# A nanobody against a DUF192 domain-containing protein

The target was a DUF192 domain-containing protein from an Actinomycetota bacterium.

Target sequence: MRVDHQVQPSVGVRASGRLRFSVTAPHCQGQLRLMVLDREGRVQHRMPLDPRGVRTPLQLTGFPRGEVFLVCAFCEDELVWSAPVLAG

Starting nanobody, numbered sequentially like the target: QVQLQESGGGLVQAGGSLRLSCKASGIIFSIYTVTWYRQAPGKERELVALIHPGGSTFTVDSVKGRFTISRDNVQNTVYLEMNNLKPEDTAVYYCNARNLDTGVSYWGQGTQVTVSS

Co-folded model of the target and the binder:
């Protein structure tokens, strides 16, 4: 199953794209959370993740096409996964 | 035995600078994502900056332009250069090294940074 999450675009948004990724190695015994940062280090999106569904591909819409974002997963307050993702 | 040792914290006046160090033994930092976190009393621990094995860095907006993370492979040490410090930067700063492929993770003990106005 694909999970589509729409994020409201920020001011000055280029053509809307999506981030596609899978969180590949979560070893989390607590709350799993996702955080998306832009290249300026601003948090653009936060969401909880269900650990049982994290291996499925995720898609987040509403990101300026052509820009790279850092997608991070935290277990409680520890970074457990991150990847740069190009909005496409 | 793996150890991460933070140092360089202390008391500094607003506008001042500090350089925090995180020195590792028992691992080679270049294959780890190294992350600086900070935690102020009564608040959640928050991400400050990170450096990936390939050398790419990220810094959160609240400290961008003031803090810089870097790695010295000869010294097996990661630094956080903190400039133009503000009272809201007061916290215990923690270093974490994590291999994101294996999930192996190590924490330092933390170093206190106190910025007086």

Every structure and binding outcome here came from computation, and none was measured.

## Where CDR2 and CDR3 meet the target

We began with variant S56→I + L100→D, whose predicted affinity was higher than that of the starting design. In CDR2, S56 had made no lasting contact, whereas isoleucine lay against target L37, R39 and L70. In CDR3, aspartate kept leucine's contact with target W81 and added hydrogen bonds to the backbone and side chain of target S82.

The pose also moved. Binder T33, Y37 and H52 gained contacts with target L79, E78 and L70, respectively. Binder F58 left target L70, and the hydrogen bonds from binder H52 to target S82 and binder D61 to target G41 disappeared. With so much changing, neither substitution could take the credit alone. Both were carried forward in the reference, our best design at any given step.

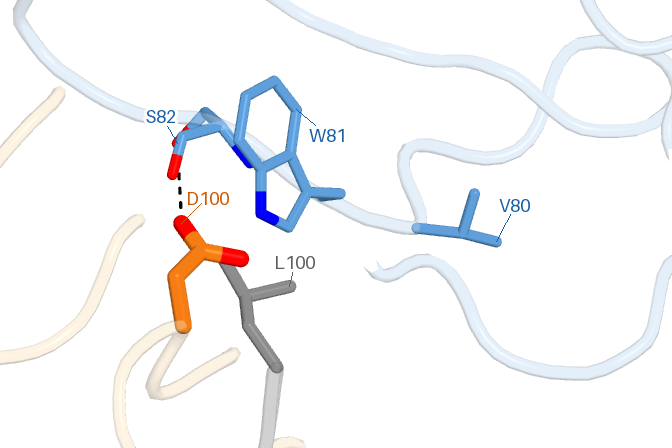
Binder L100→D beside target V80, W81 and S82, with the old side chain in gray, the new one in orange and target residues in blue. Dashes in these pictures mark polar contacts in a single prediction; the text goes by what most predictions agree on, which may be fewer bonds.

Next, the binder with F58→Y was predicted to outbind the reference by a wide margin. Phenylalanine at this CDR2 position already rested on target M35, L37 and V43. Tyrosine kept those contacts and added a hydrogen bond to target R46. The side chains differ only by a hydroxyl, so that bond was the likely source of the gain. Y58 joined the reference.

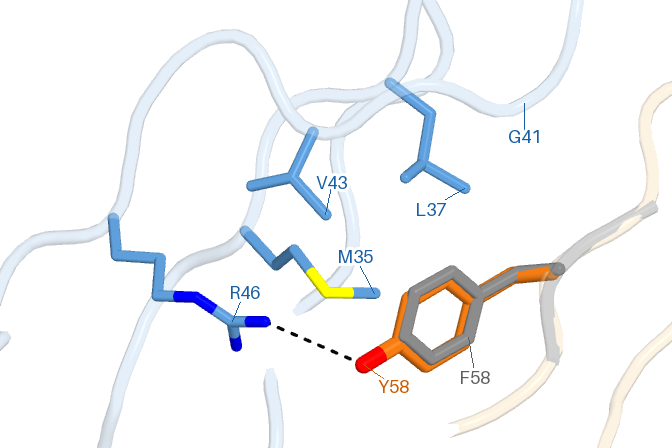
Binder F58→Y with target M35, L37, V43 and R46.

Under Y58→I, predicted binding was much worse. The ring's contacts with target M35, L37 and V43 and the bond to R46 gave way to a complex that could not be modelled reliably. Isoleucine is hydrophobic, but it is shorter and has no hydroxyl, so we could infer that greasiness alone was insufficient here. We kept tyrosine.

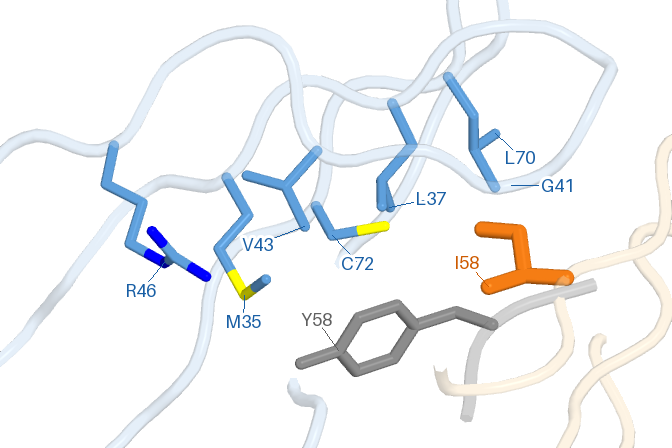
Binder Y58→I with target M35, L37, V43 and R46.

With I56→Q, the binder's predicted affinity fell sharply. Glutamine still touched target L70 but gave up isoleucine's contacts with L37 and R39. It formed a hydrogen bond to the backbone of target D38, and binder H52 regained its bond to target S82. Apparently these polar gains could not repay the lost nonpolar contact, and I56 stayed.

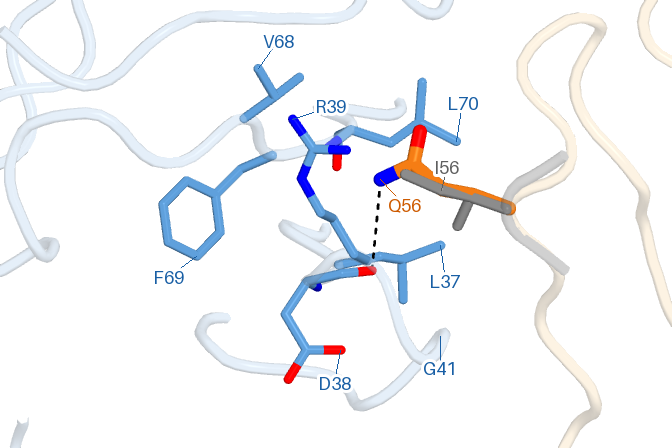
Binder I56→Q with target L37, D38, R39 and L70.

T57→R + Y58→R, compared with the reference, was predicted to reduce affinity greatly. Binder T57 had only grazed target G41, while Y58 had covered the hydrophobic patch. The variant gave no dependable pose to inspect. A positive charge in place of the group bonded to target R46 was plausibly unfavorable, although we could not separate that from the change at 57. Neither arginine was retained.

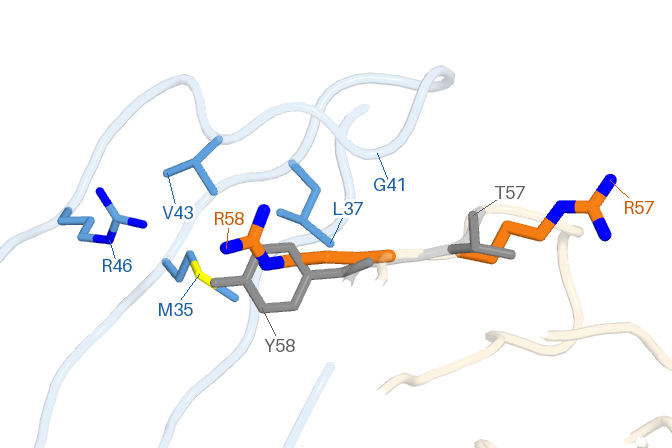
Binder T57→R + Y58→R with target M35, L37, G41, V43 and R46.

For variant T35→S + Y58→W, predicted affinity was far lower. In CDR1, serine brushed target L79 just as threonine had. Tryptophan stayed on target M35 and L37 but lost V43 and the bond to R46, and binder T33 came away from target L79. The larger ring seemed the likelier culprit, though it was not tested alone. The reference stood.

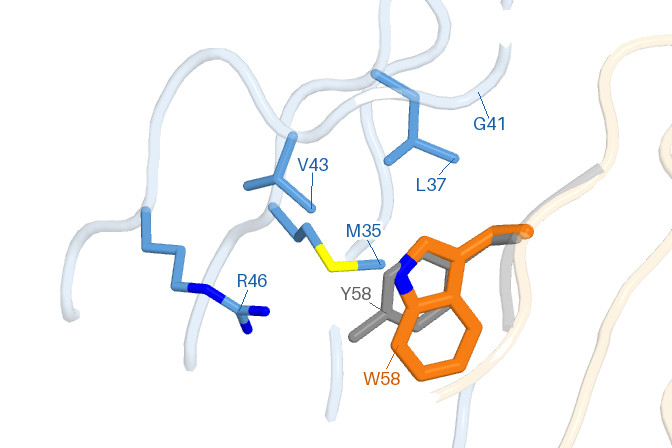
Binder Y58→W with target M35, L37, V43 and R46.

## Along the target strand from L79 to P84

The binder with G54→V outperformed the reference in the prediction. Glycine, lacking a side chain, had made no consistent contact from this part of CDR2. Valine reached target P84, whose ring offers a small nonpolar surface. Covering that surface probably explained the improvement, since no other contact changed. V54 became part of the reference.

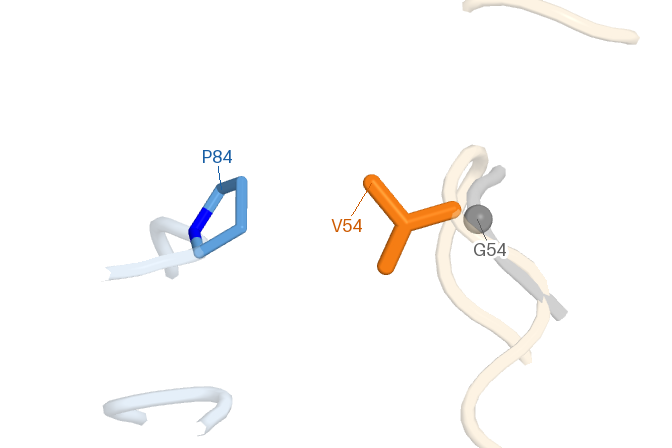
Binder G54→V beside target P84.

Under T33→K, modelled binding was far worse. Lysine preserved this CDR1 position's contact with target L79 and even added a hydrogen bond to target S82. Elsewhere, however, the salt bridge between binder framework residue R45 and target E78 disappeared. Perhaps the long, charged side chain disturbed how the binder sat, at a cost the new bond could not cover. We stayed with threonine.

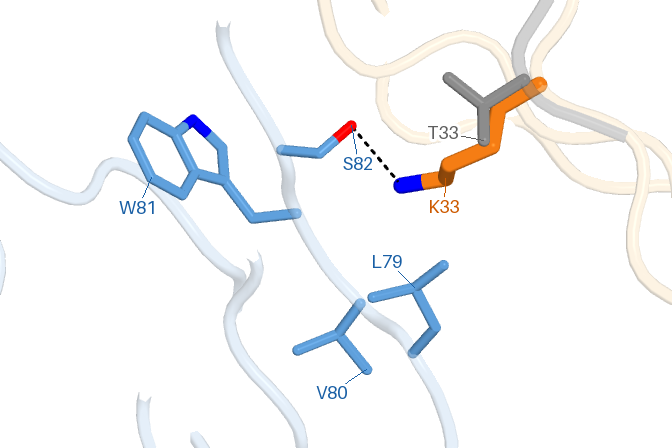
Binder T33→K with target L79, V80, W81 and S82.

When we turned to R98→H in CDR3, predicted affinity held about steady. Histidine did what arginine had done, leaning on target V80 and hydrogen-bonding to its backbone. This suggested that those interactions mattered more than arginine's full length or permanent charge. With no clear gain, R98 remained in the reference.

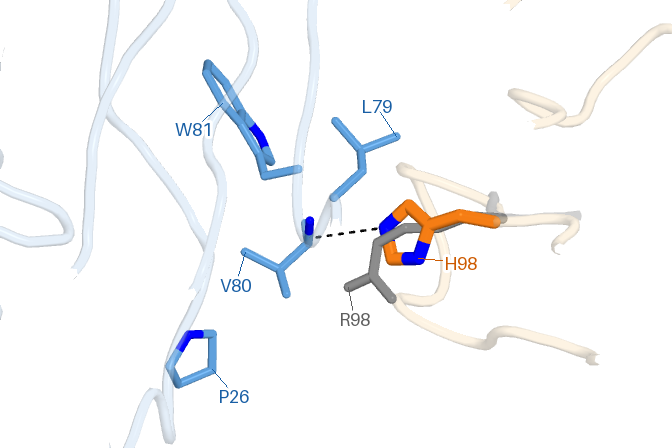
Binder R98→H with target P26, L79, V80 and W81.

## The hydrophobic face and the CDR3 contacts

L50→R + Y58→M was expected to weaken binding severely relative to the reference. Binder L50 in CDR2 had sat at the fringe of target L70, C72 and F74, and Y58 had bridged the M35 patch and R46. No trustworthy arrangement emerged for the variant. A charge beside nonpolar residues could have been costly, as could the loss of tyrosine's ring and hydroxyl. Both substitutions were set aside.

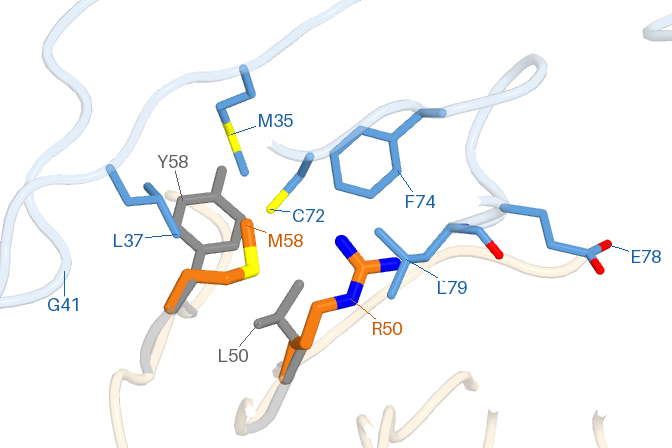
Binder L50→R + Y58→M, overlaid on the reference pose, with target M35, L37, C72 and F74.

Variant R98→D had lower predicted affinity than the reference. Aspartate made only glancing contact with target L79 and V80, losing both the close fit against V80 and the bond to its backbone. Arginine and histidine can each donate a hydrogen bond to a backbone carbonyl, while a charged aspartate side chain cannot. That difference offered a reasonable explanation for all three residues, and we kept arginine.

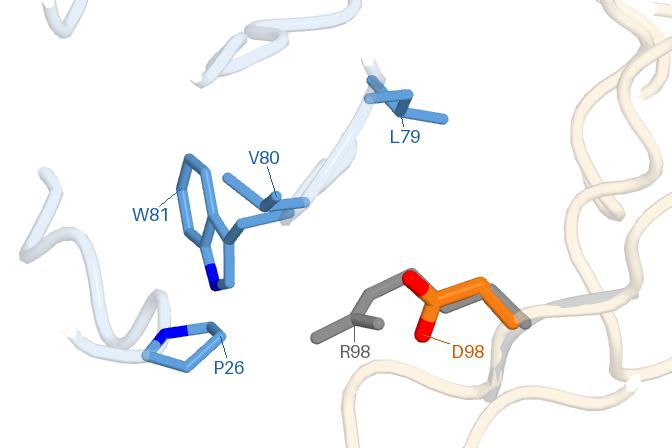
Binder R98→D with target P26, L79, V80 and W81.

The binder with I56→S + D100→Q was predicted to fall far short of the reference. Serine retained target L70 but lost L37 and R39. Glutamine merely skimmed target W81 and S82, without aspartate's hydrogen bonds to S82. Binder R98 gained a salt bridge with target E78, which evidently did not compensate. Since both substituted sites lost contacts, we could not divide the blame, and I56 and D100 stayed.

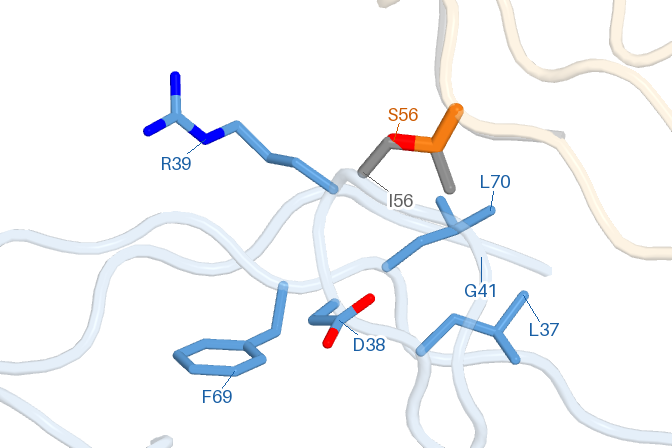
Binder I56→S with target L37, R39 and L70.

## CDR2 and its surroundings

Under Y58→P, predicted binding was much poorer, and the binder could not be placed with confidence. Proline has neither the aromatic surface that had covered target M35, L37 and V43 nor a hydroxyl for R46. It also restricts the backbone, which may have added to the damage. The reference was unchanged.

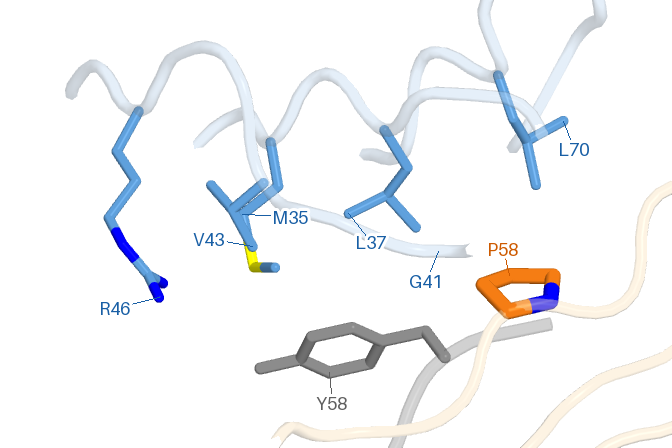
Binder Y58→P with target M35, L37, V43 and R46.

With H52→T + I56→Y, the computed affinity dropped steeply. Binder H52 had spanned target L70 and P84, and I56 had fitted against L37, R39 and L70. The variant's pose was too uncertain to show what replaced those contacts. Shrinking one side chain while enlarging the other may have spoiled their shared fit around target L70, but the contacts could not settle this. We took neither forward.

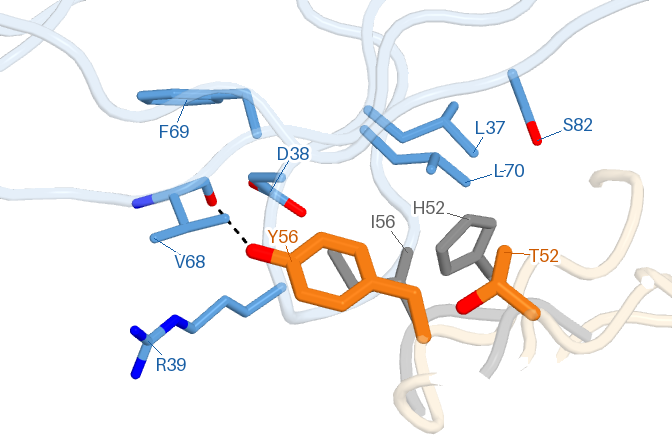
Binder H52→T + I56→Y with target L37, R39, L70 and S82.

I56→L + Y58→F, set against the reference, was predicted to cut affinity heavily. Leucine held on to target R39 and L70 but missed L37. Phenylalanine kept target M35, L37 and V43 but could not bond to R46. Our earlier comparison of phenylalanine and tyrosine suggested that the missing hydroxyl accounted for much of the loss, leaving leucine's share unknown. Even these conservative substitutions were left behind.

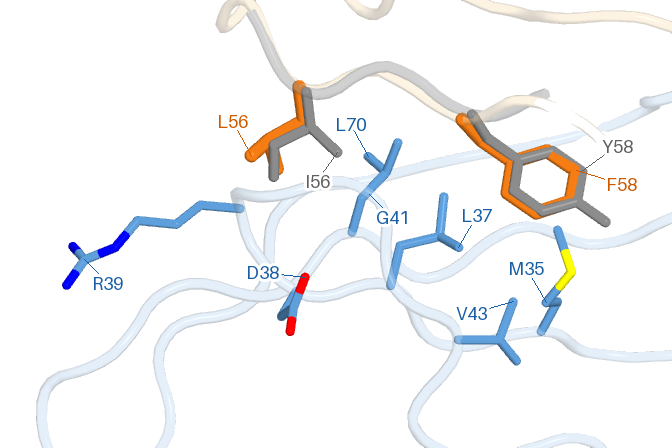
Binder I56→L + Y58→F with target M35, L37, R39, V43 and L70.

For variant T57→I, predicted affinity was similar to that of the reference. Threonine had been in faint contact with target G41, and isoleucine was just as marginal beside target E40 and G41. Although it lay between two sensitive positions, this side chain seemed to contribute little, so extra hydrophobic surface had little to cover. T57 was retained.

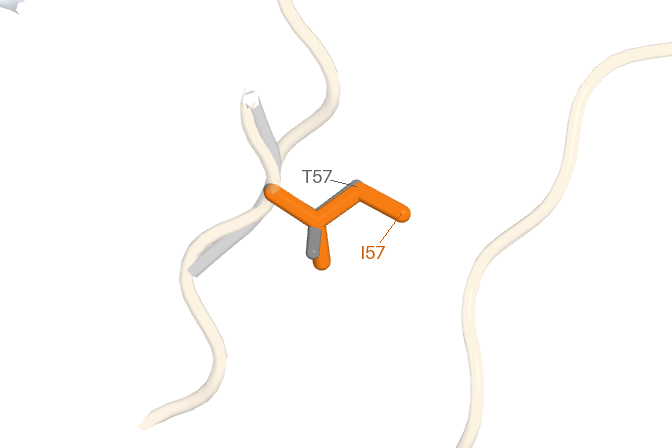
Binder T57→I, with no target residue near enough to be drawn.

The binder with I56→H trailed the reference badly in predicted affinity. Histidine contacted target R39, V68 and L70 and hydrogen-bonded to the backbone of V68, but it lost L37. As with glutamine, a new backbone bond came with a poorer outcome. Every replacement for I56 that gave a usable pose had lost target L37, which pointed to that contact as an important one. We kept isoleucine.

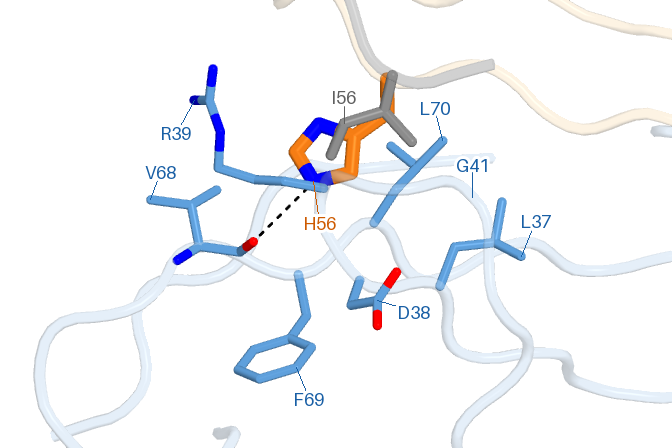
Binder I56→H with target L37, R39, V68 and L70.

Under T33→Q + Y58→D, binding was predicted to be far worse. Binder T33 had rested against target L79, and Y58 against the hydrophobic patch, but the variant yielded no credible pose. Aspartate might look like a partner for target R46, yet it is much shorter than tyrosine and would bring a charge to M35, L37 and V43. That mismatch was a plausible cause, with glutamine's effect unresolved. Neither substitution was adopted.

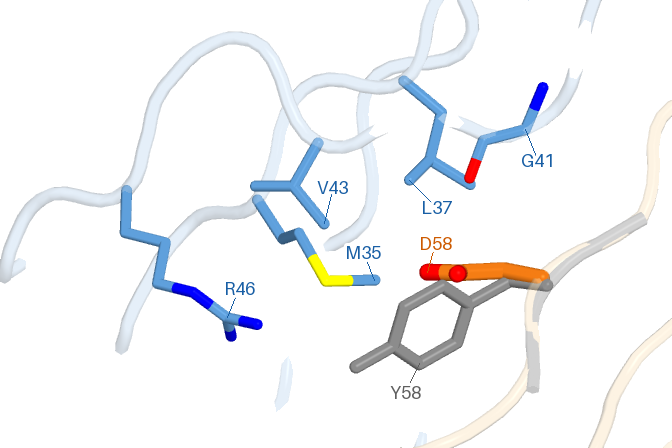
Binder Y58→D, overlaid on the reference pose, with target M35, L37, V43 and R46.

## The interface as a whole

The best design overall carried G54→V + S56→I + F58→Y + L100→D. Its predicted binding was far better than that of the starting nanobody, and its interface was modelled with confidence.

Final sequence: QVQLQESGGGLVQAGGSLRLSCKASGIIFSIYTVTWYRQAPGKERELVALIHPVGITYTVDSVKGRFTISRDNVQNTVYLEMNNLKPEDTAVYYCNARNDDTGVSYWGQGTQVTVSS

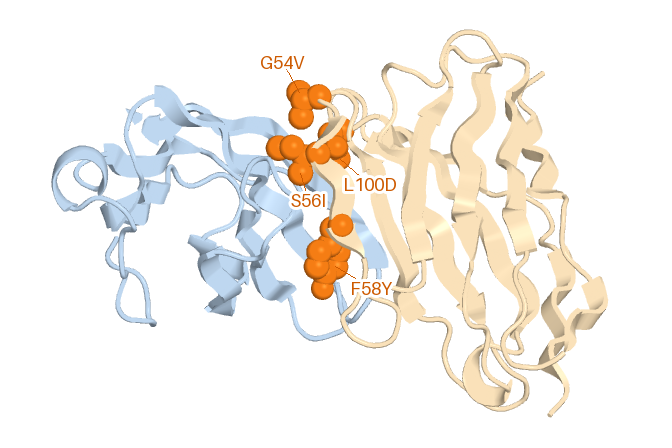
The whole final complex, with the target in pale blue, the binder in pale orange and side chains that differ from the start as orange spheres.

So what did this target want? Above all, the predictions favored tyrosine at binder position 58, with its ring over target M35, L37 and V43 and its hydroxyl reaching R46. They favored isoleucine at binder 56, against target L37, R39 and L70, and a small hydrophobic side chain, valine, at binder 54, against target P84. Binder H52 lay across target L70 and P84, though it was never varied alone.

Along the target's E78 to S82 stretch, the predictions favored a hydrogen-bond donor at binder 98, either arginine or histidine, for the V80 backbone. Aspartate at binder 100 bonded to target S82, although its benefit was never isolated. Threonine at binder 33 suited target L79. The framework contributed too, with binder Y37 against target E78 and bonded to the L79 backbone, binder R45 paired with target E78, and binder L47 against target F74. Binder position 57 accepted either threonine or isoleucine.

The predictions argued against giving up the ring or hydroxyl at binder 58, and against glutamine or histidine at 56, lysine at 33 and aspartate at 98. They favored a new hydrogen bond when it was added to an intact fit, and disfavored one that came at the expense of existing contacts.